Substitutions in a minibinder against a STAS/SEC14 domain-containing protein

The target is a STAS/SEC14 domain-containing protein from Cytophagales.

Target sequence: MEIKEIQATQLINEDNILFKEPFVTAYFSKELNIVGVVWHGFLKTENYTSTFDRLIEFAENNKVIGFYSDIRDQGVVSIEARKYFESTISPKAKELGIDKTGIVSDSSPFKKYYLNTVIKMTGRPAKIFSDPDKAINFILD

Starting binder sequence: SLNMTEEEGLEKIKKIKAKAVRKVKNDAEKYGYTDEDTEEYFLTLSIIFEMFAIAFTDEYLLKLAKKEILKKYANNKYMKELAKEVVKEFN

The predicted pose of the binder on its target:
């Protein structure tokens, strides 16, 4: 483990696609027990919440220990979507044993400051990275 | 602006958005914008106002939102002026 780092491409590849929509591609690695998402564009509230509903349903029937979220190409998430995640998705994920979240972000100061504030306020075991490989290894640590 | 309740702030944001939406509708009719361009302008407003809804209670985050918005839309003439006008409402 310490000699060989896990690459994010071990999760984020075509063989691991769980489902694909114009606004998101979701991945699962049974070897890593990690669910990952790569977001695209502006997210209607329904698209965001339905994605997480699907992922929670999947995690009810499959072992998932951690979450990988690539927001580098993600637009703004509505307040309603964020509130749904915090009130509904996050508690369910915790009950299912989903622990750490690795977030991959671009260099946007707005995204960085906003997300770090949300992580601090909610006490989520989450961290923001620019390097996808660091995000996956944070989840596995 | 940062001395208001969350409810008061969100109501102010809603009023500013409605004004901007009316401006886009009026400009589209006046200048003959295509439906495709007009929808892009409405999408831009949605993005801008979601950023402000997130940021309005945090002075530093609001500063970052204004800067990012003005940078993001700097290369589209109509969107640049629209973004400048909206940002001024949050000064």
């Amino acid at each position: 483990m310490e000699i060989k780092e896990i690459q994010a491409t071990q999760l984020i590849n075509e063989d691991n696609i769980l489902f694909k929509e114009p606004f998101v591609t979701a991945y699962f690695s049974k070897e890593l027990n990690i669910v990952g998402v790569v977001w695209h564009g502006f997210l209607k509230t329904e698209n965001y919440t339905s994605t997480f509903d699907r992922l929670i349903e999947f995690a009810e029937n499959n072992k998932v220990i951690g979450f990988y979220s690539d927001i580098r190409d993600q637009g703004v998430v509505s307040i309603e979507a964020r509130k749904y995640f915090e009130s509904t998705i996050s508690p369910k994920a915790k009950e299912l044993g989903i622990d750490k979240t690795g977030i991959v972000s671009d260099s946007s100061p707005f995204k960085k400051y906003y997300l770090n504030t949300v992580i601090k306020m909610t006490g989520r075991p989450a961290k923001i990275f620019s390097d996808p490989d660091k995000a996956i290894n944070f989840i596995l640590d | 602006s940062l001395n208001m309740t969350e409810e008061e702030g969100l109501e102010k944001i809603k009023k500013i958005k409605a004004k901007a939406v009316r401006k886009v509708k009026n400009d589209a009719e006046k200048y003959g914008y295509t439906d495709e361009d007009t929808e892009e302008y409405f999408l831009t407003l949605s993005i801008i106002f979601e950023m402000f809804a997130i940021a309005f209670t945090d002075e530093y985050l609001l500063k970052l939102a204004k800067k990012e918005i003005l940078k993001k839309y700097a290369n589209n003439k109509y969107m640049k002026e629209l973004a400048k006008e909206v940002v001024k409402e949050f000064n």

All structures and outcomes here are computed predictions, untested by experiment.

The first step, E50L, ranks far worse than the starting design. Glu50, on the binder's second helix, rests against Ser78 in a target loop. The leucine variant has no reliable modelled placement, so it can only be inferred that a purely nonpolar side chain suits this spot poorly.

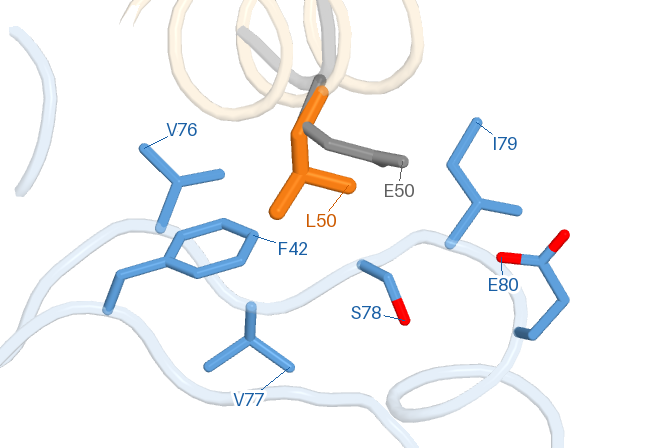
E50L is overlaid on the earlier pose near target Val76 and Ser78, with the old side chain gray, the new one orange and target residues blue. Here and below, any dashes link polar atoms that lie close in one sampled model; the discussion ignores those that don't recur across predictions.

With E50V, predicted affinity decreases sharply. The binder's position is again uncertain. Valine offers no polar group to target Ser78, and its β-branched shape may also weaken the helix.

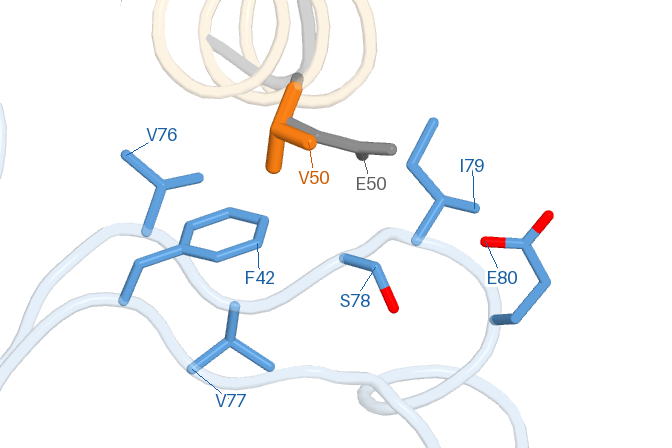
E50V is overlaid on the earlier pose near target Val76, Val77 and Ser78.

E50K comes out level in the prediction, and the starting design remains the incumbent. Lysine gives up the contact with target Ser78, lies against target Val76 and hydrogen-bonds to the backbone of target Leu43. Tolerance of a reversed charge suggests that polarity matters more here than sign.

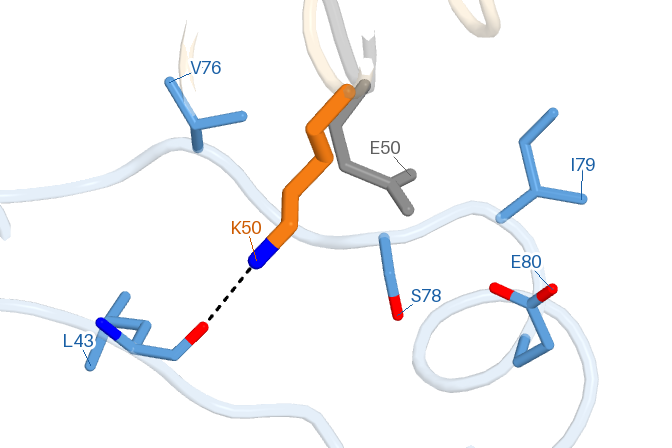
E50K is shown with target Leu43, Val76 and Ser78.

L61I, on the binder's third helix, ranks far worse. Leu61 nestles among the target's Phe110, Tyr113 and Tyr114, whereas the variant yields no dependable complex. The two isomers are similarly hydrophobic, so this aromatic cluster probably discriminates by shape.

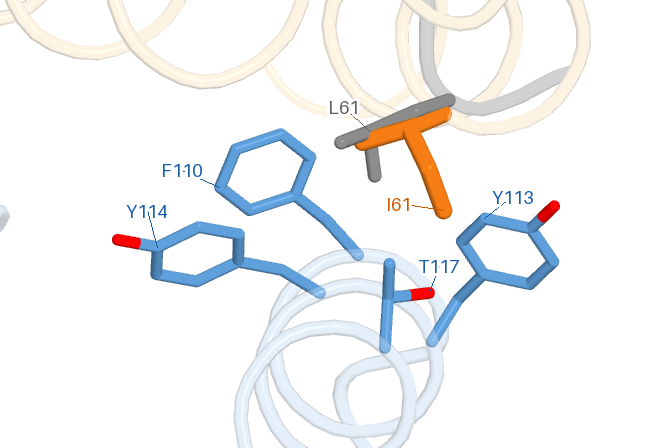
L61I is overlaid on the earlier pose beside target Phe110, Tyr113 and Tyr114.

I54H increases predicted affinity and becomes the incumbent. Ile54, on the binder's second helix, touches only target Tyr114. Histidine keeps that contact, reaches the target's Ile79 and Arg82, and hydrogen-bonds to its Tyr114 and Val77 backbone. A ring that both packs and makes polar bonds seems well suited to this mixed surface. Elsewhere, binder Glu6 gains a salt bridge to target Lys83.

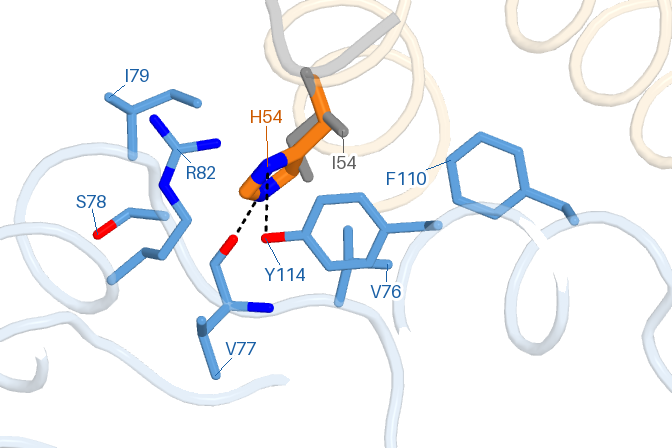
I54H is shown with target Val77, Ile79, Arg82 and Tyr114.

M51E comes out behind the incumbent in the prediction. Met51, on the binder's second helix, spans target Val76 and Phe110. Glutamate leaves both for target Gly75, touching it and bonding to its backbone. Binder Leu10 picks up target Ile79, while binder Glu50 loses target Ser78. The gains apparently fail to repay the lost hydrophobic bridge.

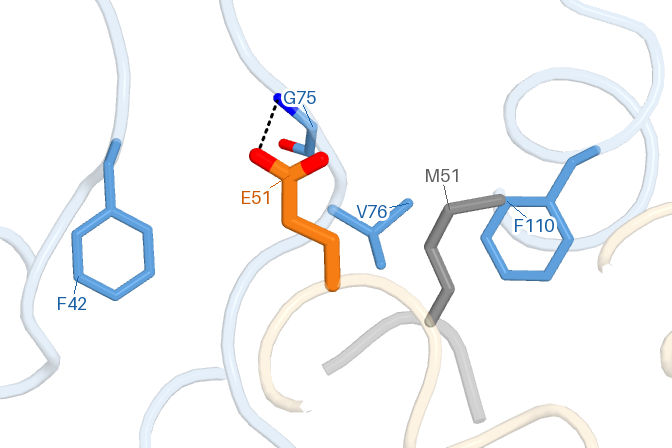
M51E is shown with target Gly75, Val76 and Phe110.

M51I ranks worse as well. Isoleucine meets the same target residues, Val76 and Phe110, so the contacts do not explain the loss. The longer, more flexible methionine may simply fit them better.

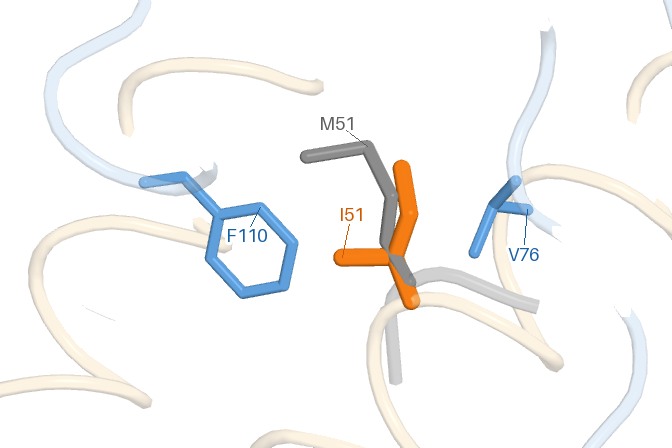
M51I is shown with target Val76 and Phe110.

E50N comes out ahead in the prediction and joins I54H in the incumbent. Where glutamate meets only Ser78 of the target loop, asparagine lies along Val76, Val77 and Ser78 and hydrogen-bonds to the Val76 backbone. A short, neutral amide is a natural partner for exposed peptide groups, which may outweigh the loss of the hydrogen bond from binder His54 to target Tyr114.

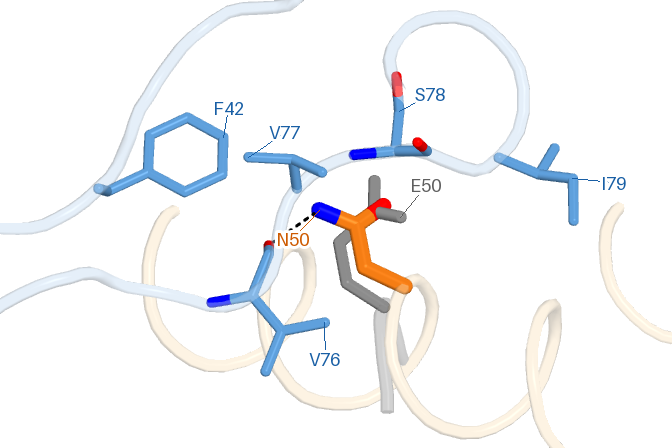
E50N is shown with target Val76, Val77 and Ser78.

The next step repeats M51E on the new incumbent, and predicted affinity decreases steeply. This time glutamate stays against target Val76 and Phe110, placing a charge on nonpolar surface. Binder Glu6 loses its salt bridge to target Lys83, and binder Asn50 no longer packs against target Val76. Whether it turns away or stays, a carboxylate seems a poor replacement for methionine.

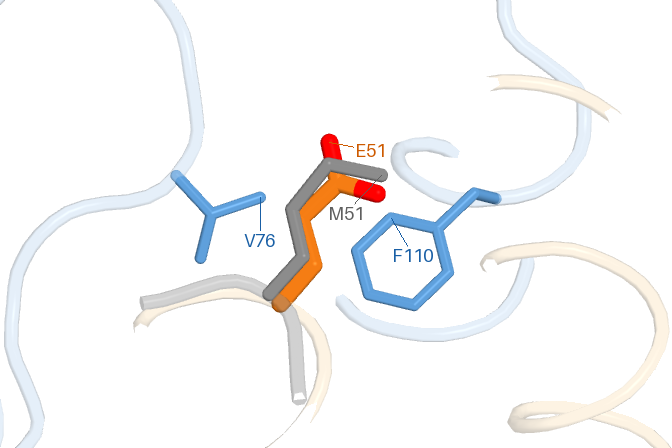
M51E is shown beside target Val76 and Phe110.

L64K ranks far worse. From the binder's third helix, Leu64 covers target Pro109, Phe110 and Tyr113, and with lysine the binder cannot be placed reliably. The likely cost is stripping water from a charged group where leucine supplies a nonpolar cover for three rings.

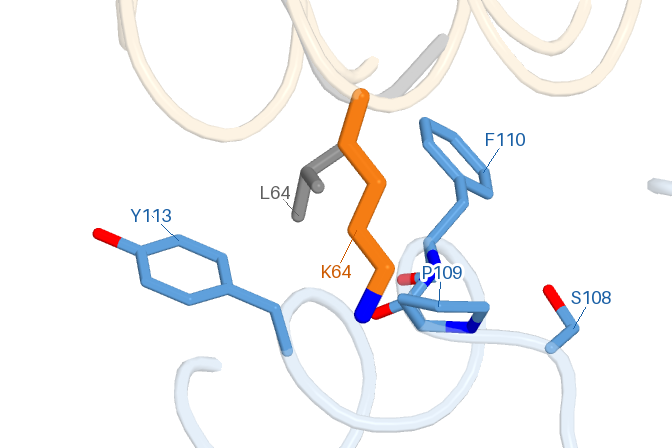
L64K is overlaid on the earlier pose near target Pro109, Phe110 and Tyr113.

H54E leaves predicted affinity about unchanged, so histidine stays. In the incumbent, His54 hydrogen-bonds to the target's Val77 backbone and Arg82. Glutamate exchanges these bonds for a salt bridge to Arg82 while still lying against target Ile79, Arg82 and Tyr114. The two polar arrangements appear to be of similar worth.

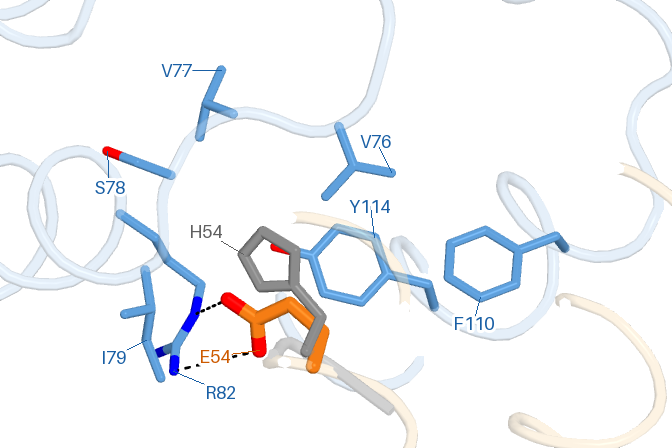
H54E is shown with target Val77, Ile79, Arg82 and Tyr114.

I47N ranks better and is carried forward with E50N/I54H. Ile47, on the binder's second helix, leans on target Phe42. Asparagine instead contacts target Val76 and hydrogen-bonds to its backbone. Binder Asn47 and Asn50, about a helical turn apart, now hold the same loop residue, and this directional grip seems worth more than the hydrophobic contact it replaces.

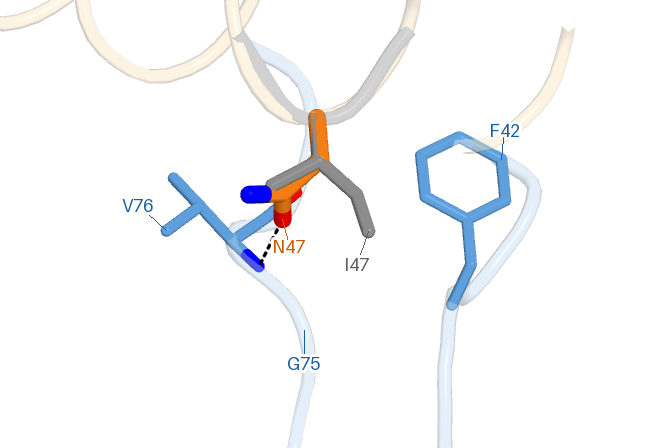
I47N is shown with target Phe42, Gly75 and Val76.

With F49L, predicted affinity decreases. Neither side chain at this position on the binder's second helix makes lasting contact with the target, so the interface offers no explanation. Phenylalanine may help support the binder's own fold.

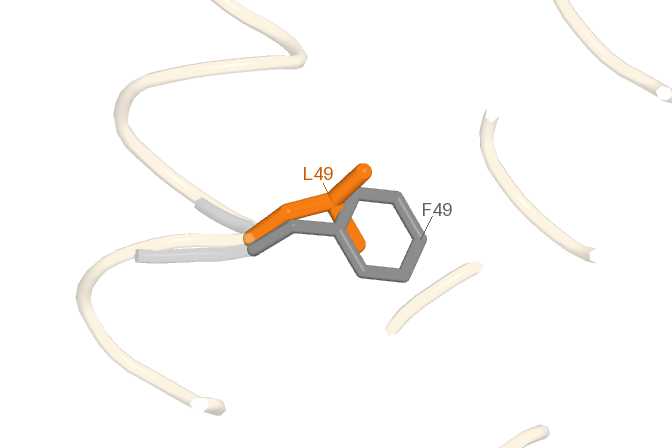
F49L is shown with no target residue near enough to draw.

A65R comes out far behind in the prediction. Ala65, on the binder's third helix, sits against target Phe110, and the arginine variant has no trustworthy bound arrangement. A site that suits a methyl group probably cannot house a long, charged side chain.

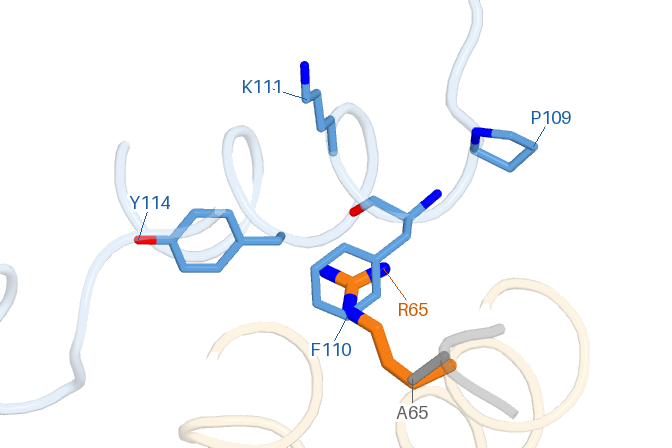
A65R is overlaid on the earlier pose near target Pro109, Phe110 and Lys111.

L61Y ranks far worse. Tyrosine retains leucine's contacts with target Phe110, Tyr113 and Tyr114, and binder Glu68 even gains a contact with Phe110, so the contacts alone do not account for the drop. Together with L61I, the result suggests that touching the same partners is no substitute for leucine's size and shape.

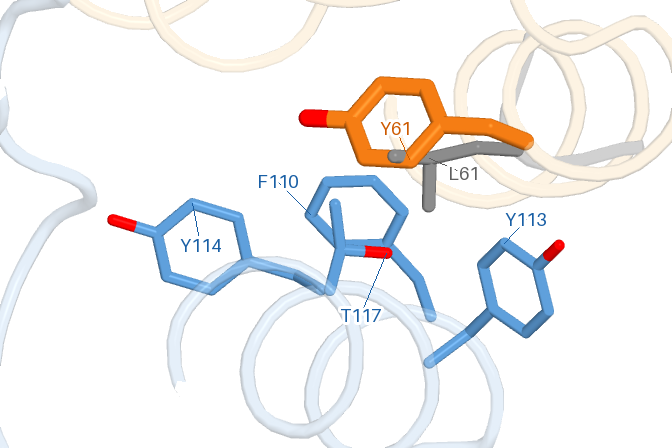
L61Y is shown with target Phe110, Tyr113 and Tyr114.

K14R ranks about the same, and the substitution is not kept. On the binder's first helix, neither lysine nor arginine engages the target consistently, so an exchange that preserves the charge plausibly alters little.

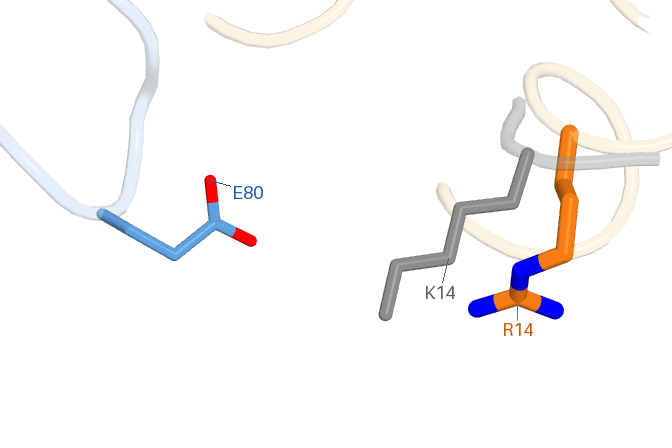
K14R is shown with target Glu80.

E68P greatly decreases predicted affinity. Glu68, on the binder's third helix, hydrogen-bonds to target Ser108, while the variant's position on the target is uncertain. Proline cannot make that side-chain bond and tends to disrupt helices, and this step does not separate the two effects.

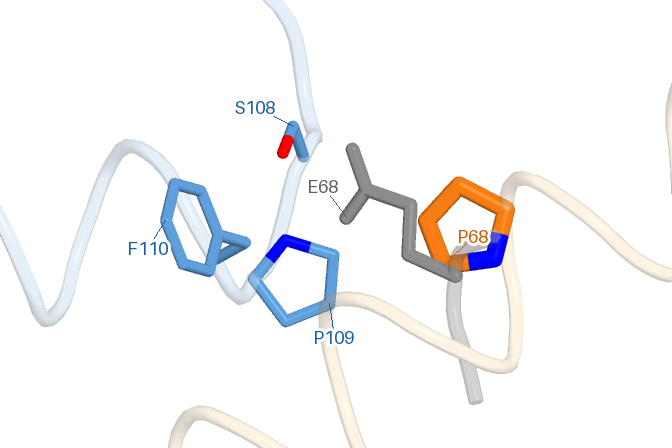
E68P is overlaid on the earlier pose near target Ser108, Pro109 and Phe110.

The best design overall carries I47N/E50N/I54H. It ranks far better than the starting design, and its interface is predicted with confidence.

Final binder sequence: SLNMTEEEGLEKIKKIKAKAVRKVKNDAEKYGYTDEDTEEYFLTLSNIFNMFAHAFTDEYLLKLAKKEILKKYANNKYMKELAKEVVKEFN

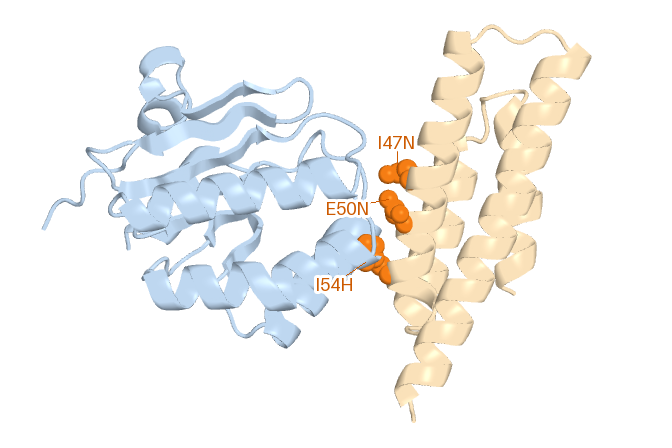
The whole final complex shows the target in pale blue and the binder in pale orange, with the I47N/E50N/I54H side chains as orange spheres.

The predictions favor a binder that treats two neighboring parts of this target differently. Along the target loop from Val76 to Ser78, they favor polar side chains that pack closely and bond to the backbone: asparagine at binder positions 47 and 50, and histidine at 54. Glutamate serves about as well at 54 by pairing with target Arg82. Around this region, binder Leu43 and Ser46 meet target Phe42, binder Ala53 meets target Ile79, and binder Glu6 pairs with target Lys83.

Against the target's Pro109, Phe110, Tyr113 and Tyr114, the predictions favor well-fitted nonpolar side chains: leucine at binder positions 61 and 64, a small alanine at 65, and methionine at 51 linking target Phe110 to Val76. At the rim, binder Asp58 and Tyr60 engage target Tyr113, and binder Glu68 bonds to target Ser108. The changes to avoid, as modelled, are leucine or valine at binder position 50, glutamate or isoleucine at 51, isoleucine or tyrosine at 61, long basic side chains at 64 or 65, proline at 68, and leucine in place of binder Phe49, even though that residue has no steady partner on the target.